# A Nanobody Against a Geobacteraceae Histidine Kinase

The target is a histidine kinase from Geobacteraceae; the sequence shown may be one domain of it.

Target sequence: MINGSSQAVAKVLVMDDDEMVRFVAGETLKRYGFEVEFANDGSQAVEIYREHHLAGAPFAAVILDLNIPGGMGGEEAMKRLLEIDPAAKGYVSSGRTDDPVMMDYQSFGFSGTIEKPYFYLNKERMEAFSKALHGTV

Starting nanobody, numbered sequentially along the chain: EVQLQASGGGLVQPGGSLRLSCAASGIDDQPLIDSWYRQAPGKQREVVATIPDEDFGLYQDSVEGRFTISRDMAKNTVYLQMNSLKPEDTAVYFCNAVPDEDYNKKYWGQGTQVTVSS

Folding the sequences together gives this model.
């Protein structure tokens, strides 16, 4: 719960088409005070992000699944997001930590990594994530 | 090969309780993330509850406080205790397990029908 100020609720956009991952991420992020919106692939994520950015209500972070079968994955999505908003904060998400994008995420424009679903289940990691997105001025 | 067998469905009155069971075989000591899904007539399948660790369940908002997911490691069985049942809970319930090492491998049990009607 954000304490002591009249602020808009921070929003996170989650791009993943896996039902269980969306469920775990969504319920966990809500418990940490975020509003959550979902996208099924990178194309949808980019359009949702653009709409919010143009409306002056950008997402605090975007969590992008690295690989989406039959659709735009996280690497290309992040590239397009940065063309829209150079300040976009993206996190690349994968079930494996040994992918080159996960290992060198900063060179692809990401602010961090999320090993799904375990990141959401780790209290220390989630507290740090929440603090980074809610509490800095 | 992991096989899941769900049971415990039935017909109950509103306010009643049921306990669903999902027995697993072929586990080979691999860690699993266990979930219950349901599918009501004419609707998409949805996650009801997930137990990714021994002492921590995550629940769909509509069932939180009424349903409890639990795991008996000695029996390789996952349970869904459903209390204060409502007509809206009527659905076929499916158990699901996902291996820790390759969560793209999803194992499904057969559905078990839960019907809540007066």
């Amino acid at each position: 719960m954000i304490n002591g100020s009249s602020q808009a609720v921070a929003k996170v956009l989650v791009m993943d088409d896996d039902e269980m991952v969306r469920f775990v991420a969504g319920e966990t992020l809500k418990r940490y005070g975020f509003e959550v919106e979902f996208a099924n692939d990178g194309s949808q994520a980019v359009e949702i992000y653009r709409e919010h950015h143009l409306a002056g209500a950008p997402f605090a972070a975007v969590i992008l699944d690295l690989n989406i079968p039959g659709g735009m994955g996280g690497e290309e999505a992040m590239k397009r997001l940065l063309e829209i908003d150079p300040a976009a904060k993206g996190y690349v998400s994968s079930g494996r930590t040994d992918d080159p994008v996960m290992m060198d995420y900063q060179s692809f424009g990401f602010s961090g990594t999320i090993e799904k679903p375990y990141f959401y289940l780790n209290k220390e990691r989630m507290e740090a994530f929440s603090k980074a997105l809610h509490g800095t001025v | 090969e992991v096989q899941l067998q769900a049971s415990g469905g039935g017909l109950v009155q509103p306010g009643g309780s049921l306990r669903l069971s999902c027995a697993a075989s072929g586990i080979d000591d691999q860690p699993l993330i266990d979930s219950w899904y349901r599918q009501a007539p004419g609707k998409q399948r949805e996650v009801v509850a997930t137990i990714p660790d021994e002492d921590f369940g995550l629940y769909q908002d509509s069932v939180e406080g009424r349903f409890t997911i639990s795991r008996d490691m000695a029996k390789n069985t996952v349970y869904l205790q459903m209390n204060s049942l409502k007509p809206e809970d009527t659905a076929v319930y499916f158990c699901n397990a996902v291996p820790d090492e390759d969560y793209n491998k999803k194992y499904w049990g057969q559905g078990t029908q839960v019907t809540v009607s007066s």

The structures and the binding outcomes below are all computed; no measured affinity supports them, so they should be read as predictions.

## The CDR2 edge and the D18 contact

The first candidate carries Y59R. In the starting design, binder residue Y59 sits in CDR2 and makes only light contact with target residues F23 and E27. The mutation is predicted to diminish binding, so the starting design remains the running best. The new arginine has no reliable modelled position, which limits any explanation. A plausible factor is the loss of an aromatic ring beside F23.

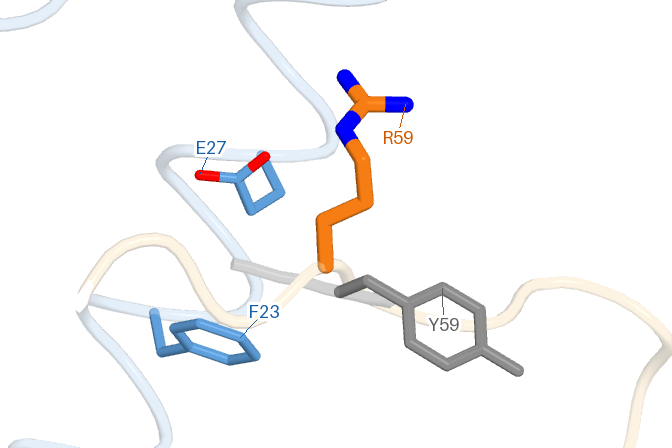
Close-up of Y59R near target residues F23 and E27, with the old side chain in gray, the new one in orange and the target in blue. Only one of the repeated predictions is pictured each time, with dashes for its possible hydrogen bonds; the text follows the consensus of the predictions, so the two can differ.

The next candidate, K106R, changes a CDR3 lysine that forms a salt bridge with target D18. Predicted affinity is essentially unchanged, and the starting design is kept. R106 retains the salt bridge and also rests against M20, as expected when one positive side chain replaces another. Elsewhere, binder F56 gains contact with L121, while I33 loses P117, D61 loses its salt bridge with K30, and D100 loses a backbone hydrogen bond to Y118. These shifts may offset one another.

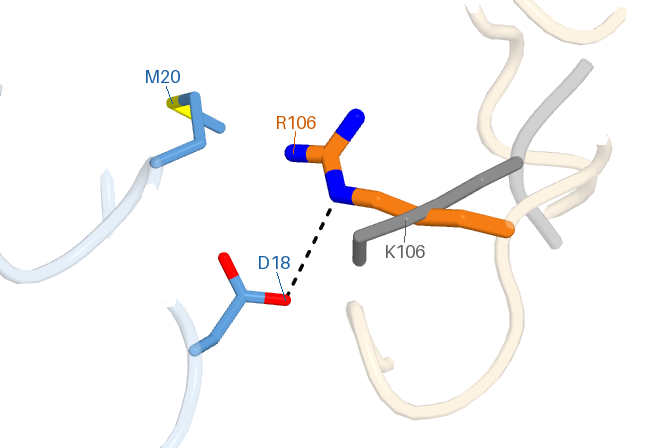
Close-up of K106R near target residues D18 and M20.

## CDR2 and CDR3 changed together

Three mutations come together in L58N + D100N + Y103R. In the running best, L58 (CDR2) lies against target F23 and V24. D100 (CDR3) contacts Y118 and hydrogen-bonds to it through both its backbone and its side chain. Y103 (CDR3) contacts D18, M20 and V21. The combination is computed to be strongly unfavorable, and it is not carried forward. None of the three new side chains is placed reliably. Polar N58 and charged R103 both replace side chains that met hydrophobic target residues, which may contribute, but the separate effects cannot be told apart.

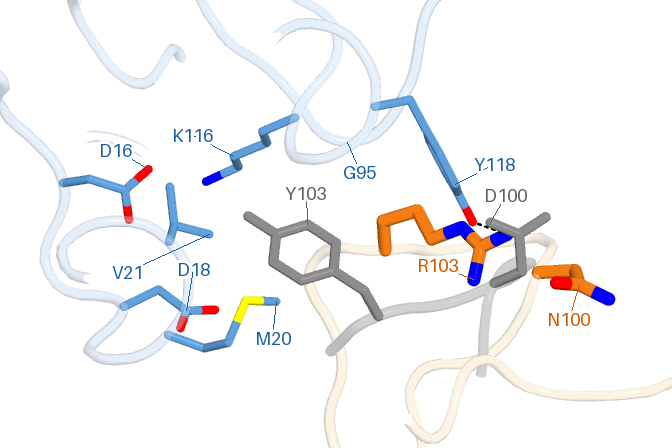
Close-up of Y103R and D100N near target residues D18, M20, V21 and Y118.

The next candidate, L58Y + D100N + K106M, again starts from the original design. It replaces the L58 contact with F23 and V24, the D100 contacts with Y118, and the K106 salt bridge with D18. Predicted affinity is much lower, and the running best stays as it was. The new side chains have no dependable modelled positions. Methionine cannot supply the positive charge that K106 offered D18, but this is only one possible contributor among three mutations.

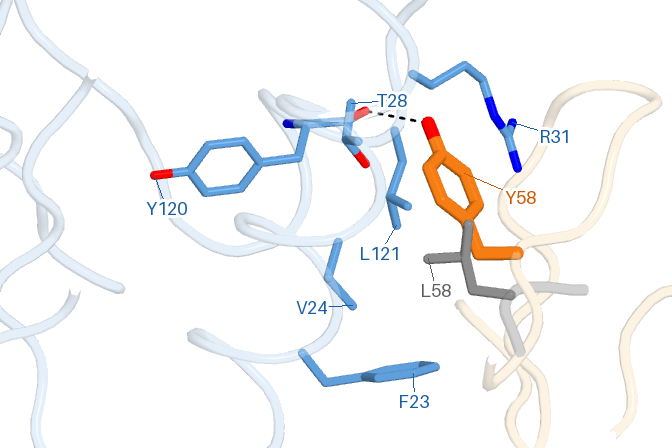
Close-up of L58Y near target residues F23, V24 and R31.

## Position 50 and the Y118 contact

T50I acts in CDR2, where T50 touches target F23. The change is predicted to be tolerated, with no clear gain or loss, so the starting design is retained. I50 keeps the F23 contact and adds M20, consistent with a larger hydrophobic side chain. The salt bridge between binder D61 and target K30 disappears, which may cancel any benefit.

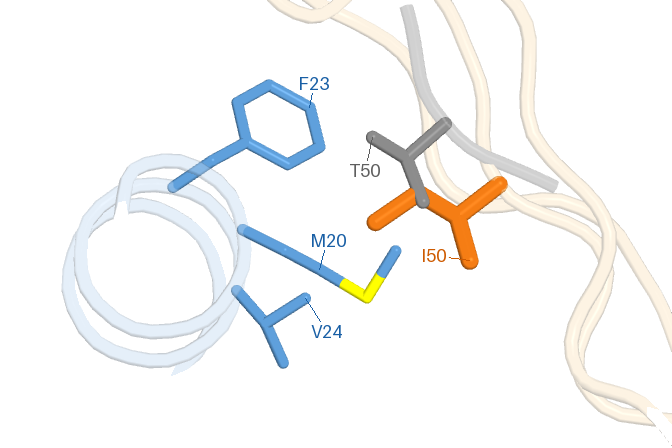
Close-up of T50I near target residues M20, F23 and V24.

D100Q tests the CDR3 aspartate by itself. D100 contacts Y118 and makes both backbone and side-chain hydrogen bonds to it. Binding is predicted to be about as strong as before, and the mutation is not carried forward. Q100 keeps the side-chain hydrogen bond and the packing but loses the backbone bond. Glutamine is polar without being charged, so a negative charge does not appear essential here.

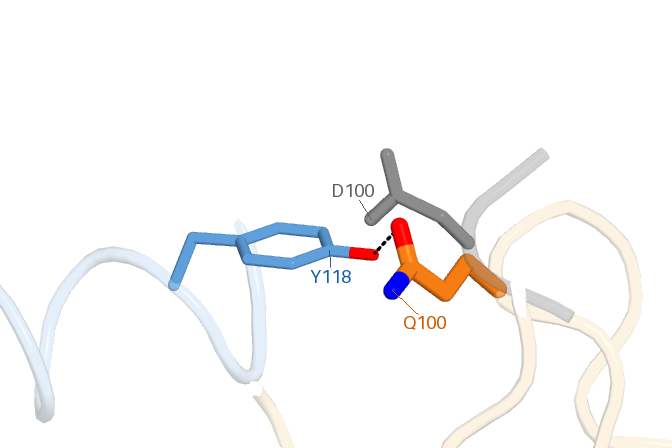
Close-up of D100Q near target residue Y118.

## CDR2 at L121, with changes in CDR3

The candidate P52A + P99L + K106Q changes one CDR2 residue and two in CDR3. P52 lies against target L121, P99 has no lasting target contact, and K106 pairs with D18. Together the mutations are predicted to be tolerated, and the starting design remains the running best. A52 still meets L121, L99 finds no lasting partner, and Q106 loses the contact with D18. Neutral glutamine cannot form the salt bridge, yet the combination shows no clear net penalty. Whether another mutation compensates is unknown.

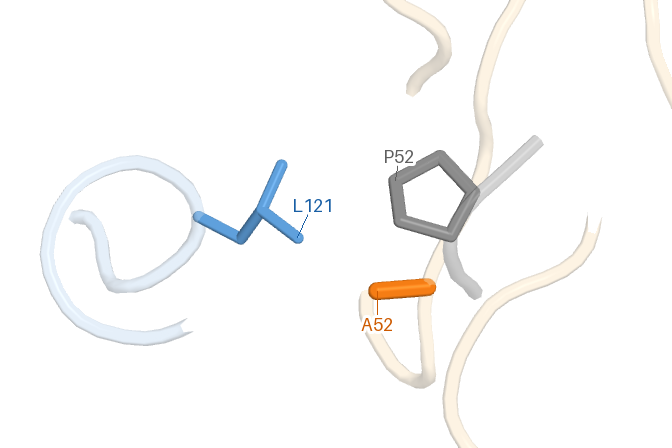
Close-up of P52A near target residue L121.

P52T + Y103F + K106L replaces P52 at L121, Y103 at D18, M20 and V21, and K106 at D18. This set is predicted to be severely damaging, leaving the running best untouched. The model gives no trustworthy position for any of the new side chains. Leucine removes the charge that paired with D18, and phenylalanine removes tyrosine's hydroxyl. Either could matter, but the contacts cannot assign the loss.

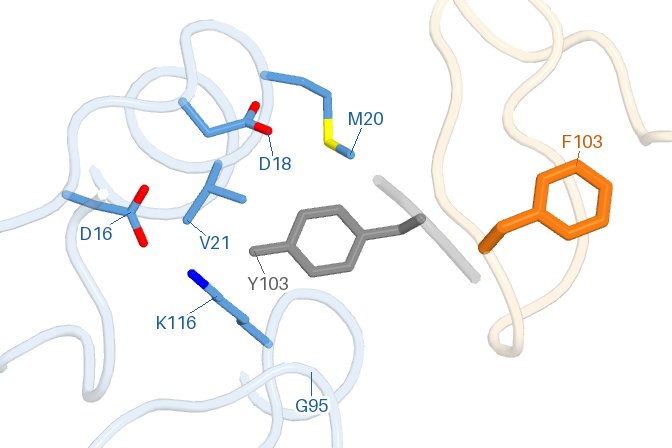
Close-up of Y103F, laid onto the earlier design's pose, near target residues D18, M20, V21 and K116.

P52L is a single CDR2 mutation at the residue that meets L121. It is predicted to boost binding, and the design carrying it becomes the running best. L52 keeps L121 and adds V24 and P117, while binder F56 also gains contact with L121. The backbone hydrogen bond from D100 to Y118 is lost. The likely reason for the gain is that leucine's larger hydrophobic side chain covers more of this nonpolar patch.

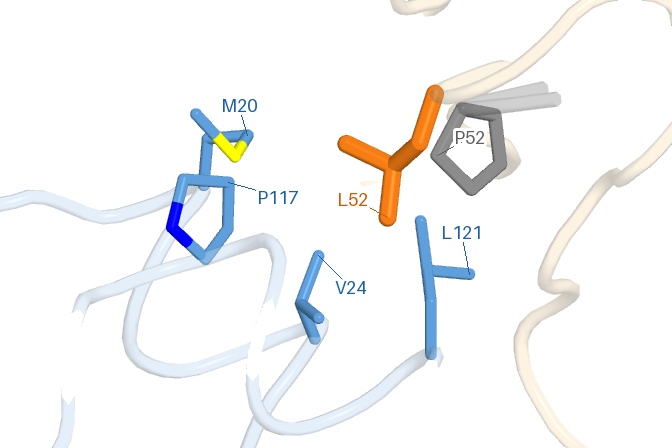
Close-up of P52L near target residues V24, P117 and L121.

## CDR3 between D18 and Y118

Built on P52L, K106G replaces the lysine that forms a salt bridge with D18. Predicted affinity is lower, so P52L alone remains the running best. G106 makes no lasting contact with the target, although T50 now touches V24. Glycine removes the charge and the whole side chain, and it may also loosen the loop; any of these could contribute.

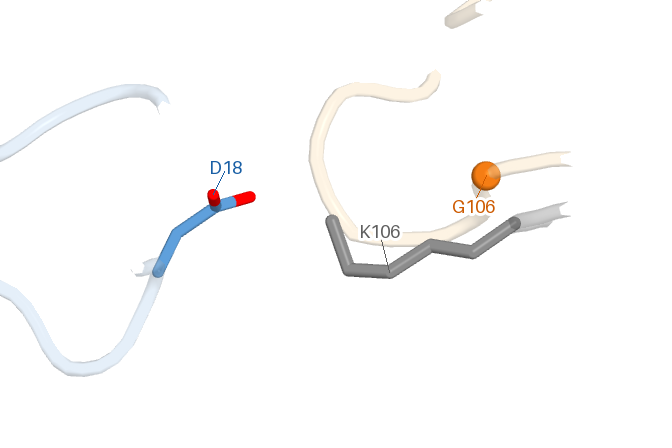
Close-up of K106G near target residue D18.

D100M returns to the CDR3 residue beside Y118. In the running best, D100 packs against Y118 and hydrogen-bonds to it through its side chain. The mutation is computed to be neutral and is not kept. M100 still packs against Y118 and now makes a hydrogen bond through its backbone. Elsewhere, the backbone of G57 bonds to R31, and L58 reaches E27 and R31. Methionine's nonpolar side chain apparently suits Y118 about as well as aspartate does.

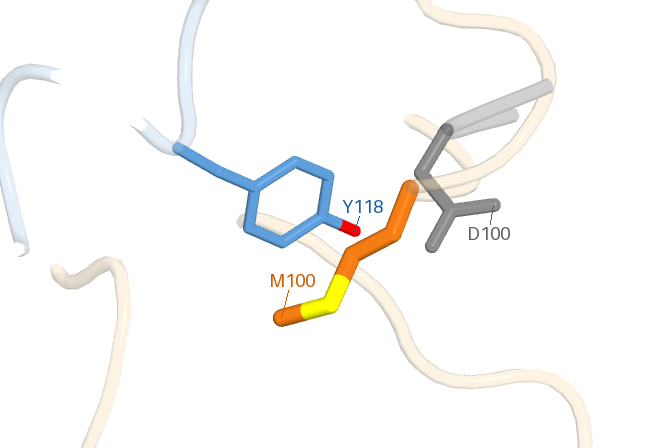
Close-up of D100M near target residue Y118.

At the same position, D100T replaces aspartate with a smaller, uncharged residue. Predicted affinity again shows no clear change, and the running best stands. T100 keeps its packing against Y118 but not the hydrogen bond, while T50 gains contact with V24. That one hydrogen bond therefore seems dispensable, perhaps because contact with the ring persists.

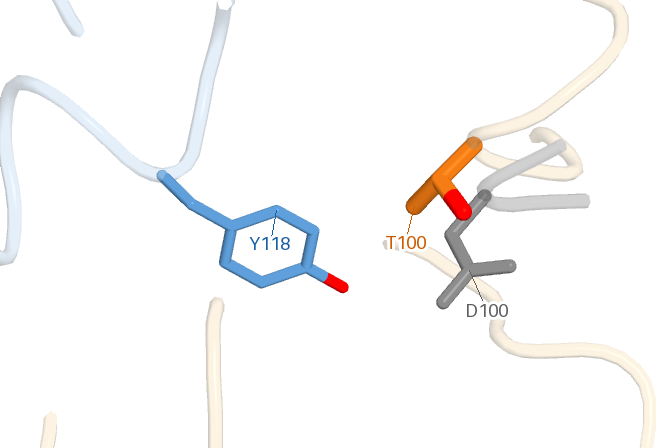
Close-up of D100T near target residue Y118.

## Across the CDR loops

Y59F revisits the CDR2 edge, where Y59 in the running best lightly touches F23, E27 and R31. The mutation is predicted to be tolerated, without a gain that would change the running best. F59 keeps slight contact with F23 and E27, and T50 gains V24. Phenylalanine preserves the aromatic ring, so the tyrosine hydroxyl appears to add little.

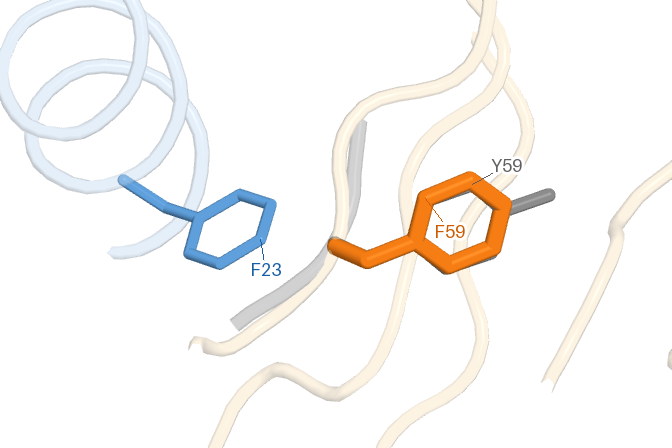
Close-up of Y59F near target residue F23.

The candidate L32I + G57T + D102S spans CDR1, CDR2 and CDR3. None of the three original residues has a lasting target contact. The combination is expected to enhance affinity, and all three mutations join P52L in the new running best. I32 now meets P117, the backbone of T57 hydrogen-bonds to R31, and S102 still has no lasting contact. Y37 and V47 gain M20, and L58 gains E27; E64 loses its salt bridge with R31, and D100 loses its contacts with Y118. Extra hydrophobic contact may help, but the individual contributions remain unresolved.

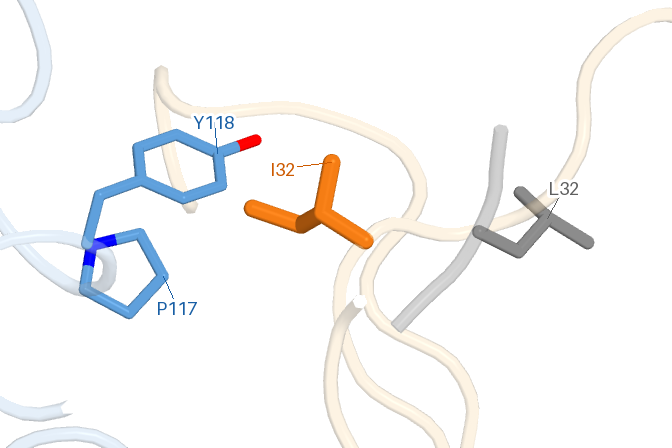
Close-up of L32I near target residues P117 and Y118.

D53G removes a CDR2 aspartate that only grazes target Y118 and L121. It is predicted to be advantageous and is carried forward. G53 retains just a slight contact with L121, so new contacts at this position do not explain the gain. One possibility is that a negative charge was poorly suited to this largely nonpolar neighborhood.

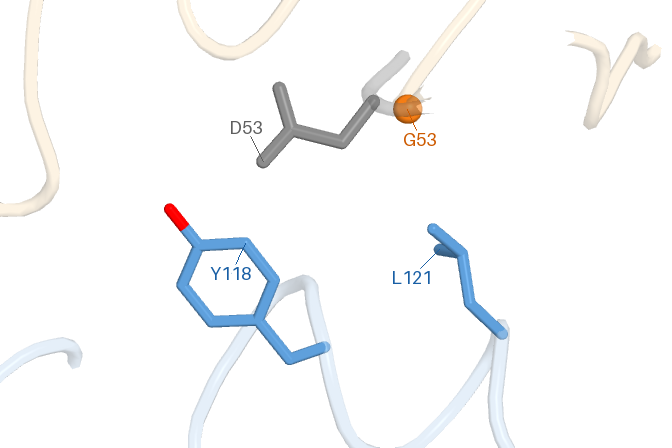
Close-up of D53G near target residues Y118 and L121.

## The assembled interface

The overall best design combines L32I, P52L, D53G, G57T and D102S, and its predicted affinity is far higher than that of the starting nanobody.

Best design: EVQLQASGGGLVQPGGSLRLSCAASGIDDQPIIDSWYRQAPGKQREVVATILGEDFTLYQDSVEGRFTISRDMAKNTVYLQMNSLKPEDTAVYFCNAVPDESYNKKYWGQGTQVTVSS

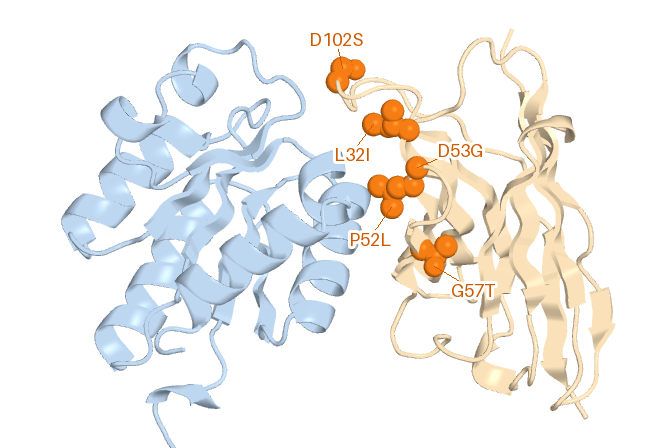
The whole complex, with the target in pale blue, the binder in pale orange and the side chains that differ from the start as orange spheres.

## What this target wants from a binder

The predictions favor a hydrophobic center flanked by matched charges. Binder I32, I33, S35, Y37, V47, T50, L52, F56 and L58 cover a surface that includes target M20, F23, V24, P117 and L121. Position 52 gives the clearest lesson: leucine is favored over proline. Alanine appeared only in a tolerated combination and threonine only in a damaging one, so neither is settled. Position 50 accepts threonine or isoleucine.

Leucine is the safer choice at 58, and tyrosine at 103, although their replacements were tested only in damaging combinations. Position 59 favors an aromatic side chain over arginine. Glycine is favored at 53, for reasons the contacts leave open. I32, T57 and S102 are supported as a set, not individually.

At 106, a positive charge suits target D18: arginine is tolerated and glycine is unfavorable. The salt bridge may not be indispensable, since glutamine was tolerated alongside other mutations. Position 100 is permissive, accepting glutamine, methionine or threonine; asparagine appeared only in damaging combinations. In the best design, neighboring E101 makes the contact with Y118 instead. D61 pairs with K30 but lies near E27, so more negative charge there would be a risk.

The predictions therefore advise filling the nonpolar patch, keeping a positive charge opposite D18, and avoiding several simultaneous changes to the CDR2 and CDR3 contact residues.